The target was phosphopantetheine adenylyltransferase from bacteria, an enzyme that carries out a late step in making coenzyme A. The sequence used here may be one domain of it.

Target sequence: MKTALVPGSFDPITAGHVDIIKRAATLFDHVVVAVLTNSKKQPLFSTVERKELIRTSLEGVENVSVEAFDGLLMDIAKQKDAVAIVKGLRSVTDFEYEAAMSSMNQAIDPSIQTVFLQTDPALSFVSSSIVKEVAKYEALPENLVPPHVADALRAKFADK

The site was a mostly greasy surface with polar edges. One target helix supplied Tyr97, Ala100, Met101, Met104, Ala107 and Ile108. Beside it lay a loop running from Thr37 to Lys41, which ends in two lysines, and a short stretch at Gly71, Leu72 and Leu73, where backbone groups were open to hydrogen bonding.

The binder was a 92-residue helical minibinder.

Starting binder sequence: SKKVKKLLKKVLKIKDRMIELAPKEGLEGSKYKKALKEGLEIVKELIKLAGGLDKLFKKVEKIFEKAGKDMEELQAAKTFIKYLLIQEKKEN

The two are predicted to dock like this:
Amino acid sequence: MKTALVPGSFDPITAGHVDIIKRAATLFDHVVVAVLTNSKKQPLFSTVERKELIRTSLEGVENVSVEAFDGLLMDIAKQKDAVAIVKGLRSVTDFEYEAAMSSMNQAIDPSIQTVFLQTDPALSFVSSSIVKEVAKYEALPENLVPPHVADALRAKFADK
Amino acid sequence: SKKVKKLLKKVLKIKDRMIELAPKEGLEGSKYKKALKEGLEIVKELIKLAGGLDKLFKKVEKIFEKAGKDMEELQAAKTFIKYLLIQEKKEN
Repeated sequence: MKTALVPGSFDPITAGHVDIIKRAATLFDHVVVAVLTNSKKQPLFSTVERKELIRTSLEGVENVSVEAFDGLLMDIAKQKDAVAIVKGLRSVTDFEYEAAMSSMNQAIDPSIQTVFLQTDPALSFVSSSIVKEVAKYEALPENLVPPHVADALRAKFADK
Repeated sequence: SKKVKKLLKKVLKIKDRMIELAPKEGLEGSKYKKALKEGLEIVKELIKLAGGLDKLFKKVEKIFEKAGKDMEELQAAKTFIKYLLIQEKKEN
């Protein structure tokens, strides 16, 4: 059984994340979506909210689980017996940085590889930060996030 | 502390330099190895000042929280510190 770890803050999950997770689910026997919780600032969504938003976004994908973790990525990967960490790449600049980090991770634990999936070019600009910024001004375009995530974003900013 | 923040800033600059050097000369390059050795010495001092690696990681978390750094930046900093320490053990 080959398990992959897809890590992130997912605050919130975006269409780009969904694409990468679904593609990872076709390559590995199981995918753990690892919600990293030790934040340097307050997230927009609680850990419970983020897990629920992710689960709903991935309905119909049978070999995916969602778990929250506090700690180092490589320790989490070892705890879950993952063979790979899967990351989406949006640009060449991202690749040089991520390749260096992957080399450092491989030196820490050679049994866990980093696998990069090229982000759909139509989604290359999508990040949780951009999505939150646009949603703040009630200008969230369609298809940047799943519909229920768009609703959750609108609800968060409606309190103003 | 102010001294821990200054030394951490130096380590992070060394991390950025090593990331730039890796594709140019590889991990066995002389500039890369020199930066690695320099970074390791600073990390040893940081561990001493903090009273251990676990305590250093907690201080790094607090510093990054106050500076508004994201989770990816925090993970990268901790990973780099751990990477430097692992490289020392391989040399010994």

Most of its contacts came from helix 4. Binder Gln75 touched target Leu36 and Leu72, and its side chain hydrogen-bonded to the backbone of Gly71 and Leu73. Binder Met71 covered Leu36, Thr37 and Asn38, while Ala76 and Thr79 met Met101. Phe80 and Tyr83 lay against Met104, with Tyr83 also reaching Ala107. Lys78 and Lys82 both touched Leu72, and Lys82 paired with Asp75. From the other helices, Ile19 met Tyr97 and Ala100, and Glu65 lay on Lys40.

The structures and the verdicts on binding below all came from computer prediction; nothing was measured, so each is best read as a reasoned guess. "The template" means the best design so far, and each variant was built from it.

## Variant 1: Lys69Val + Thr79Lys

Scored the Lys69Val + Thr79Lys variant; the predicted verdict was strongly detrimental, and the template stayed as it was. Binder Lys69, in the loop before helix 4, had no lasting contact with the target. Thr79, in helix 4, had rested on target Met101. The model found no reliable placement for the variant, so its new contacts could not be read. A long, charged lysine may suit the surroundings of Met101 poorly, but with two mutations made together, neither could be blamed alone.

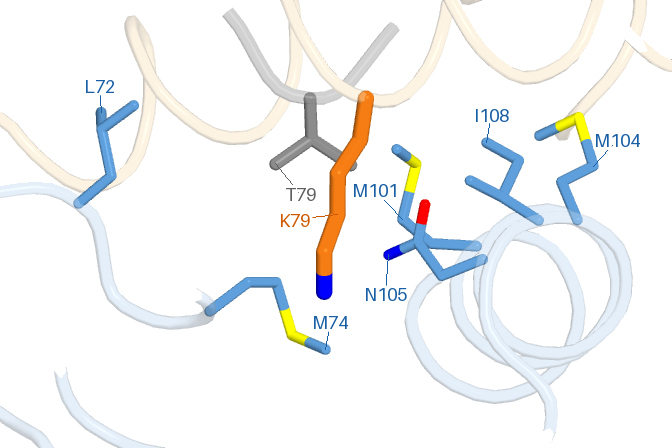
Thr79Lys on the binder, with the old side chain in gray, the new one in orange and target residues, including Met101, Met104 and Asn105, in blue. Each close-up shows one of several predicted models, with close polar atoms joined by dashes; some don't hold up in repeat predictions, and the text doesn't count them.

## Variant 2: Phe64Arg + Asp70Tyr + Gln75Tyr + Ile86Phe

Relative to the template, Phe64Arg + Asp70Tyr + Gln75Tyr + Ile86Phe was predicted to bind far worse, and it was not carried forward. Of the four original residues, only binder Gln75 was firmly engaged, through its packing on target Leu36 and Leu72 and its hydrogen bonds to the Gly71 and Leu73 backbone. Ile86 just grazed Ala107, and Phe64 and Asp70 made no steady contact. Again no dependable pose emerged. Tyrosine is bulkier than glutamine and lacks its amide, which may have cost those hydrogen bonds, though the other three mutations could have contributed.

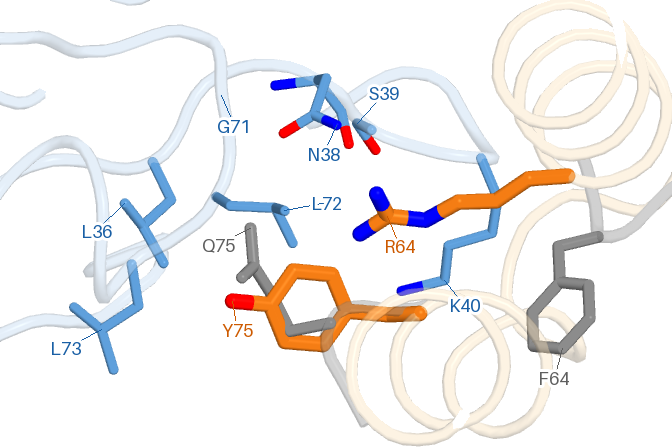
Gln75Tyr and Phe64Arg laid onto the earlier design's pose, near target Leu36, Lys40, Gly71, Leu72 and Leu73.

## Variant 3: Lys78Met

Predicted binding with Lys78Met improved, and the mutation entered the template. Binder residue 78, in helix 4, lay on target Leu72 both before and after the change. What differed was the character of the contact: methionine is uncharged and greasy, which probably suits a leucine better than lysine does. The gain came even though Gln75 no longer showed its own contact with Leu72.

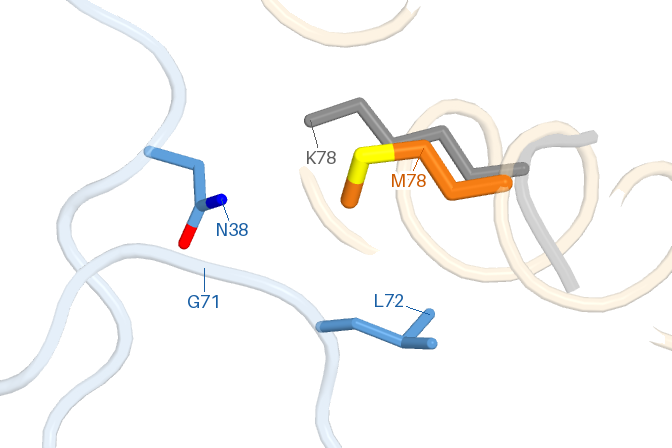
Lys78Met on the binder, with target Asn38, Gly71 and Leu72.

## Variant 4: Tyr83Phe + Ile86Val

Incorporating Tyr83Phe + Ile86Val was predicted to boost affinity, and both mutations were carried forward. Binder Tyr83 had packed against target Met104 and Ala107; Phe83 kept both and added Ile108. Binder residue 86, one helical turn further along, touched Ile108 as isoleucine and still did as the smaller valine. Losing the tyrosine hydroxyl plausibly suited this nonpolar patch, but the pair was tested together, so the credit is shared.

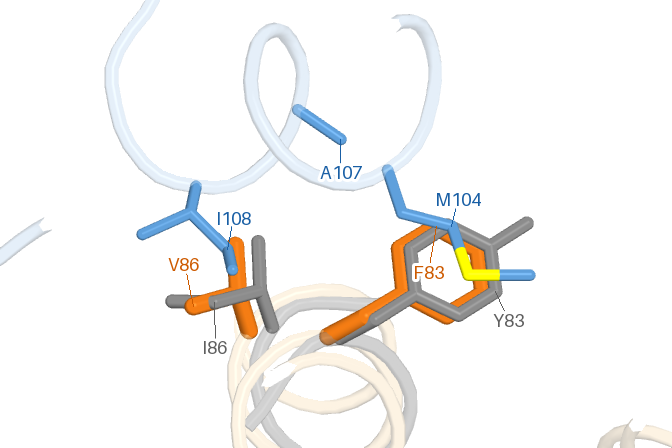
Tyr83Phe and Ile86Val on the binder, with target Met104, Ala107 and Ile108.

## Variant 5: Glu65Ala + Gln87Glu

Target engagement with Glu65Ala + Gln87Glu was predicted to be comparable to the template's, which was left unchanged. Binder Glu65, in helix 3, lay on target Lys40, and the much smaller alanine still touched it. Residue 87, near the end of helix 4, only brushed Ala107 in either form. Opposite charges at 65 and Lys40 might have been expected to matter, yet removing the acid brought no clear predicted penalty here.

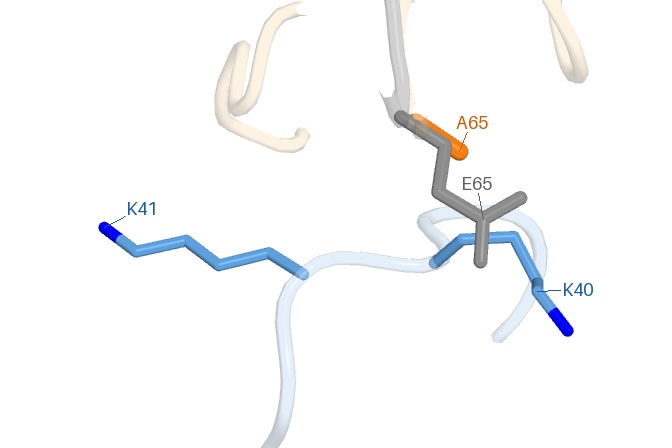
Glu65Ala on the binder, with target Lys40 and Lys41.

## Variant 6: Lys58Tyr + Lys69Arg + Ala76Val + Phe83Met

Scored the Lys58Tyr + Lys69Arg + Ala76Val + Phe83Met variant; the predicted verdict was strongly detrimental, and the template was kept. Binder Lys58 had formed a salt bridge with target Asp70, which tyrosine, being uncharged, could not replace. The light contacts of Lys69 with Ser39 and Lys41 disappeared with arginine. Val76 kept Met101 and added Tyr97, while Ile19 lost its contact with Tyr97. Met83 retained all three of Phe83's partners. The lost salt bridge may have hurt, but the four changes cannot be separated.

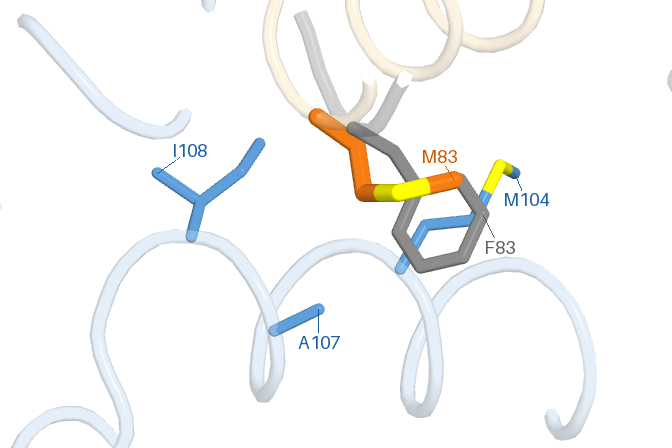
Phe83Met on the binder, with target Met104, Ala107 and Ile108.

## Variant 7: Lys66Glu

Relative to the template, Lys66Glu was predicted to bind about the same, so the template did not change. Binder residue 66, in helix 3, had no steady target contact as lysine or as glutamate. Nearby, Glu61 picked up packing on target Asn38, and the Glu65 side chain gained a hydrogen bond to the backbone of Lys41. Those additions did not translate into a better prediction, and the contacts do not show why.

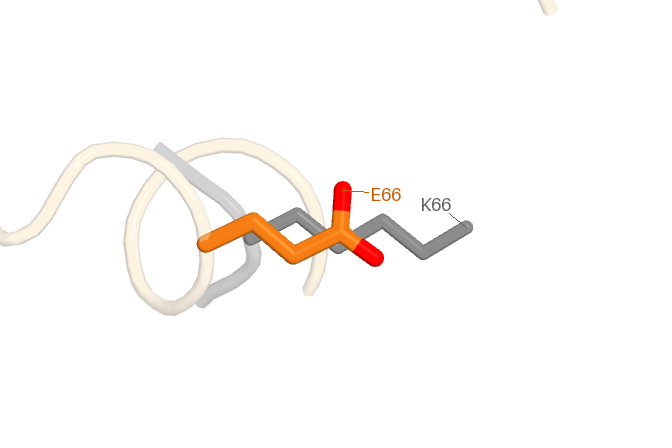
Lys66Glu on the binder, with no target residue close enough to be drawn.

## Variant 8: Leu12Gln + Leu27Met

Predicted binding with Leu12Gln + Leu27Met held level, and neither mutation was kept. Binder Leu12, in helix 1, and Leu27, in the loop after it, lacked steady target contacts, and their replacements did too. The one listed gain was a hydrogen bond from the Glu65 side chain to the backbone of target Lys41. With neither mutated residue engaging the target, a small effect is unsurprising.

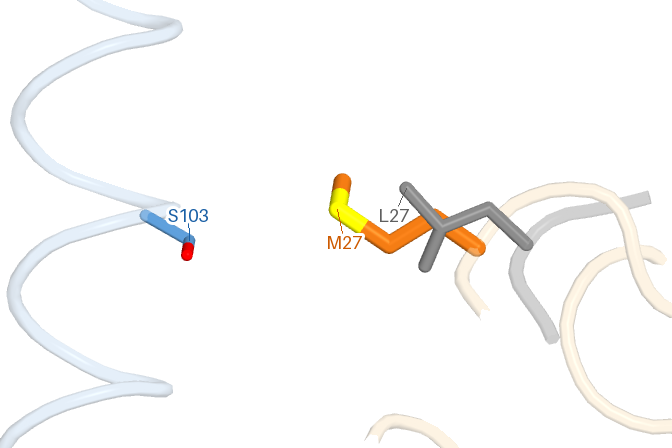
Leu27Met on the binder, with target Ser103.

## Variant 9: Leu27Met + Phe57Tyr + Glu65Ala + Gln87Glu

Incorporating Leu27Met + Phe57Tyr + Glu65Ala + Gln87Glu was predicted to boost affinity, and all four mutations joined the template. Met27 now lightly touched target Ser103, and Tyr57, in helix 3, lightly touched Leu72; neither original residue had made steady contact. Ala65 still lay on Lys40, and Glu87 still grazed Ala107. Glu65Ala + Gln87Glu had been neutral as a pair, and Leu27Met neutral alongside Leu12Gln. Phe57Tyr was the only newcomer, but it was never tested alone, so the gain belongs to the set.

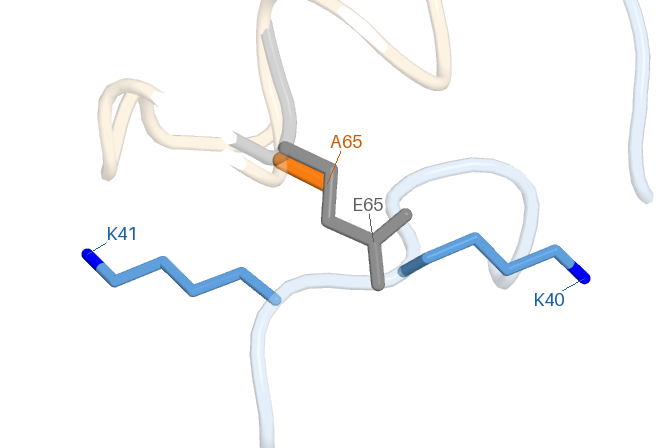
Glu65Ala on the binder, with target Lys40 and Lys41.

## Variant 10: Leu8Val

Target engagement with Leu8Val was predicted to be comparable to the template's, and the mutation was not adopted. Binder residue 8, in helix 1, made no steady contact with the target before or after. Swapping one greasy side chain for a slightly smaller one away from the interface probably left the binding surface much as it was.

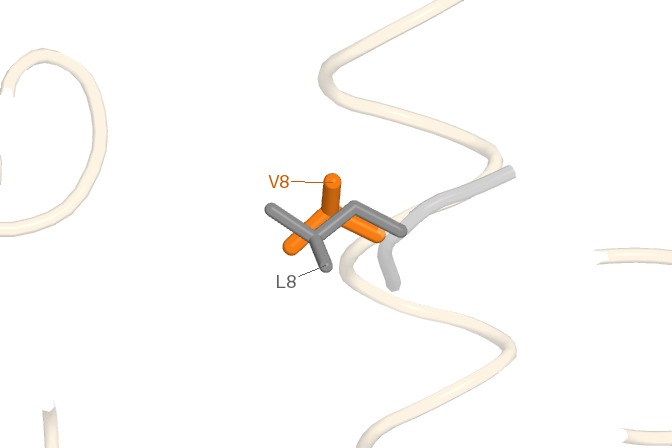
Leu8Val on the binder, with no target residue close enough to be drawn.

## Variant 11: Ala50Val + Lys66Glu

Scored the Ala50Val + Lys66Glu variant; the predicted verdict was inconsequential, and the template stood. Binder Ala50, in helix 2, and Lys66, in helix 3, both lacked steady target contacts, and so did Val50 and Glu66. The result agreed with the earlier test of Lys66Glu alone: reversing the charge there seemed to matter little.

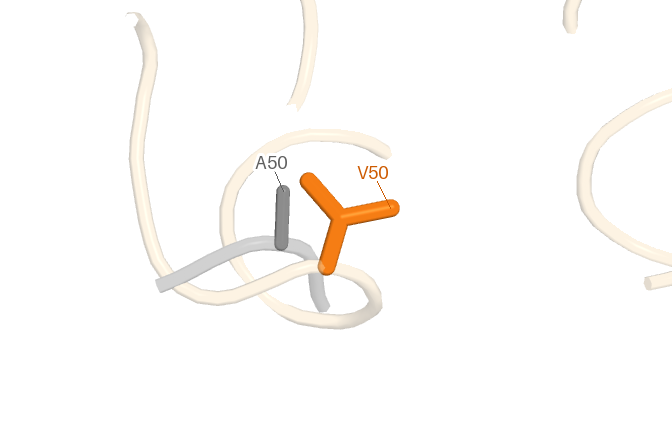
Ala50Val on the binder, with no target residue close enough to be drawn.

## Variant 12: Gln75Met + Met78Gln + Phe80Tyr + Val86Ile

Relative to the template, Gln75Met + Met78Gln + Phe80Tyr + Val86Ile was predicted to bind far worse, and it was set aside. Met75 still packed on target Leu36 and Leu73, and added Leu72, but the hydrogen bonds to the Gly71 and Leu73 backbone were gone. Gln78 kept Leu72 but lost Gly71. Tyr80 held Met104 and Ile86 held Ile108, while Phe83 lost Ile108. Methionine cannot replace the hydrogen bonds of glutamine, a likely part of the problem, though four mutations were in play.

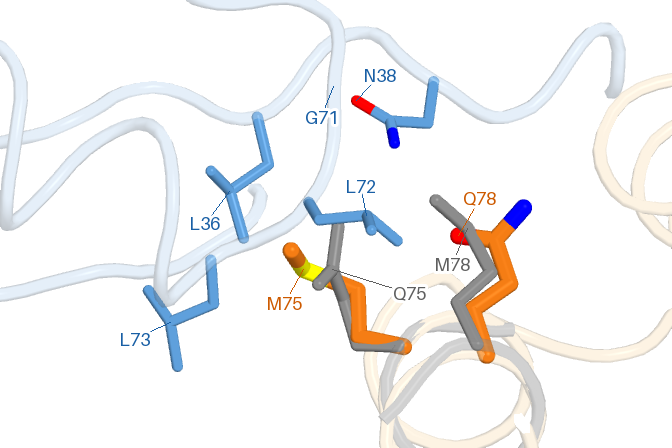
Gln75Met and Met78Gln on the binder, with target Leu36, Asn38, Gly71, Leu72 and Leu73.

## Variant 13: Thr79Lys

Predicted binding with Thr79Lys worsened, and the template was retained. Binder Thr79 had packed on target Met101. Lys79 turned instead to Met104 and Asn105, with a hydrogen bond to Asn105. Ala76 lost its contact with Met101, although Ile19 gained one. The new hydrogen bond evidently did not compensate in the prediction, perhaps because a charged side chain sits uneasily among methionines. This single mutation also makes Thr79Lys a plausible contributor to the first variant's failure.

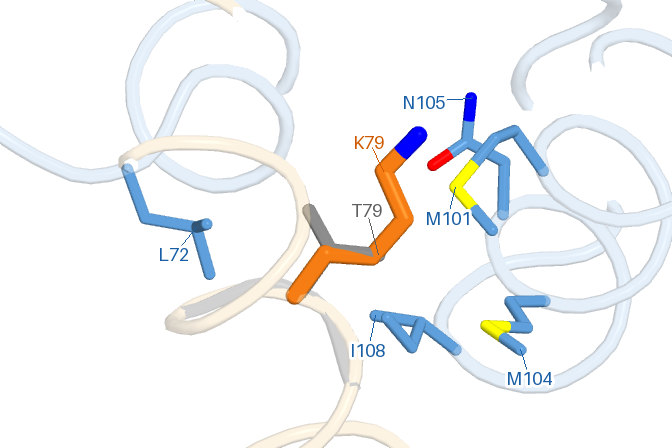
Thr79Lys on the binder, with target Met101, Met104 and Asn105.

## Variant 14: Lys58Asp

Incorporating Lys58Asp was predicted not to alter affinity, and the template remained in place. In this template, binder Lys58 no longer had a steady target contact, and Asp58 made none either. With no partner on the target to lose, even a reversal of charge had little visible consequence.

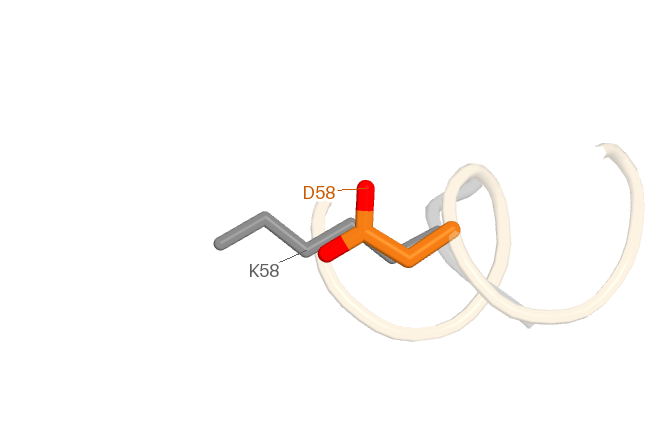
Lys58Asp on the binder, with no target residue close enough to be drawn.

## Variant 15: Ala22Leu

Target engagement with Ala22Leu was predicted to be comparable to the template's, so alanine stayed. Binder residue 22, in helix 1, had no steady contact as alanine; the larger leucine reached target Ala100. The contacts do not explain why this extra greasy packing brought no predicted gain.

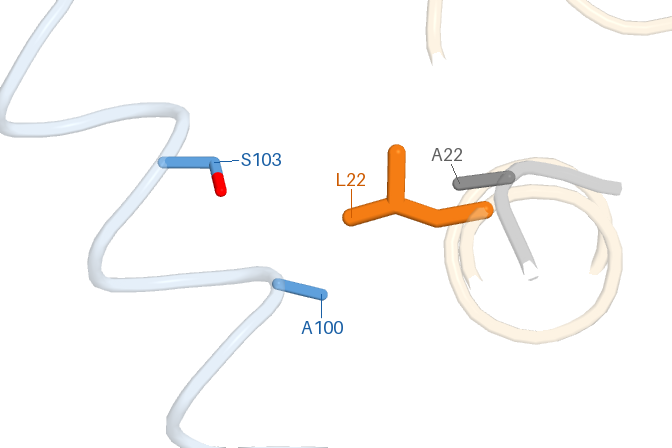
Ala22Leu on the binder, with target Ala100 and Ser103.

## Variant 16: Glu61His + Phe83Ser

Scored the Glu61His + Phe83Ser variant; the predicted verdict was strongly detrimental, and neither mutation was kept. Binder Glu61, in helix 3, had packed on target Asn38, and Phe83 on Met104, Ala107 and Ile108. No trustworthy pose was produced for the variant. Serine is small and polar, so it probably could not fill phenylalanine's place on that greasy patch, but the share due to Glu61His is unknown.

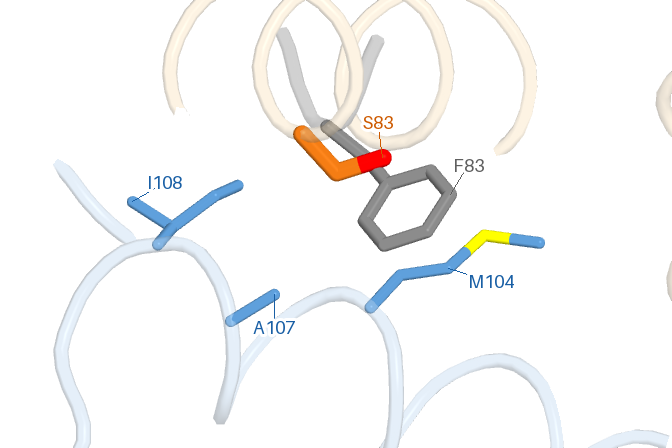
Phe83Ser on the binder, with target Met104, Ala107 and Ile108.

## Variant 17: Gln75Glu

Relative to the template, Gln75Glu was predicted to bind far worse, and glutamine was kept. Glu75 still packed on target Leu73 and hydrogen-bonded to its backbone, but the contact with Leu36 and the hydrogen bond to the Gly71 backbone were lost. The two side chains are nearly the same size, so the added negative charge is the likely cause.

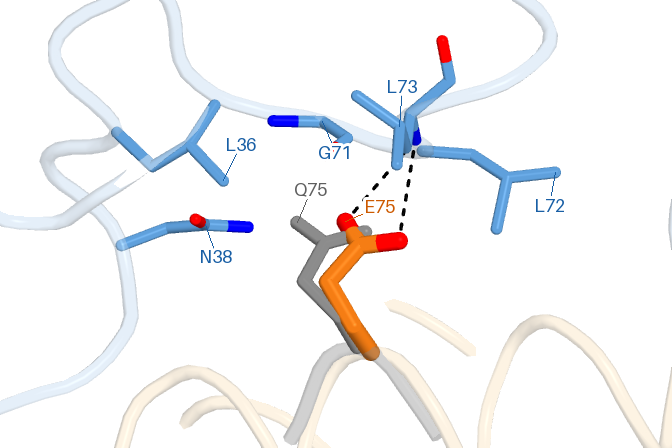
Gln75Glu on the binder, with target Leu36, Gly71, Leu72 and Leu73.

## The final design

The best design was the template set by variant 9. It carried Leu27Met, Phe57Tyr, Glu65Ala, Lys78Met, Tyr83Phe, Ile86Val and Gln87Glu, and was predicted to bind far better than the starting design.

Final binder sequence: SKKVKKLLKKVLKIKDRMIELAPKEGMEGSKYKKALKEGLEIVKELIKLAGGLDKLYKKVEKIFAKAGKDMEELQAAMTFIKFLLVEEKKEN

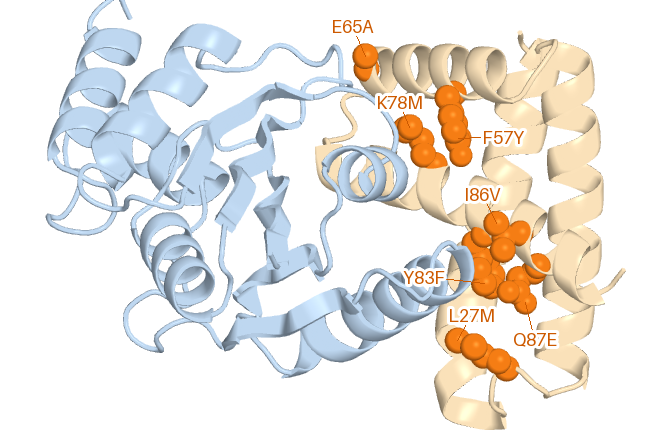
The whole final complex, with the target in pale blue, the binder in pale orange and the side chains that differ from the start as orange spheres.

## What this target wants from a binder

The predictions favored a binder whose fourth helix carries most of the interface. Position 75 was the most demanding: glutamine paired with the Gly71 and Leu73 backbone while packing on Leu36 and Leu73. Glutamate alone was far worse there, and tyrosine and methionine appeared only in multi-mutation variants that also did far worse.

Position 78 favored a greasy, uncharged side chain against Leu72; methionine beat lysine in a clean comparison. At position 83, a large nonpolar residue facing Met104, Ala107 and Ile108 looked best. Phenylalanine came in with an improved pair, while methionine and serine failed only in company. Valine at 86 rests on the same shared evidence as Phe83. Position 79 favored a small, uncharged residue such as threonine beside Met101, and lysine is best avoided there.

Around the edges, alanine at 65 was tolerated next to Lys40, and the light contacts of Met27 and Tyr57 accompanied a gain that cannot be assigned to either. Positions 8, 50 and 66, which had no steady target contact, appeared forgiving. So did 58 once its salt bridge was absent. New contacts were not enough by themselves: Leu22 and Lys79 both gained some without a better prediction. The predictions favored keeping the Gln75 hydrogen bonds and matching greasy surface with greasy side chains, while keeping charge away from the middle of the patch.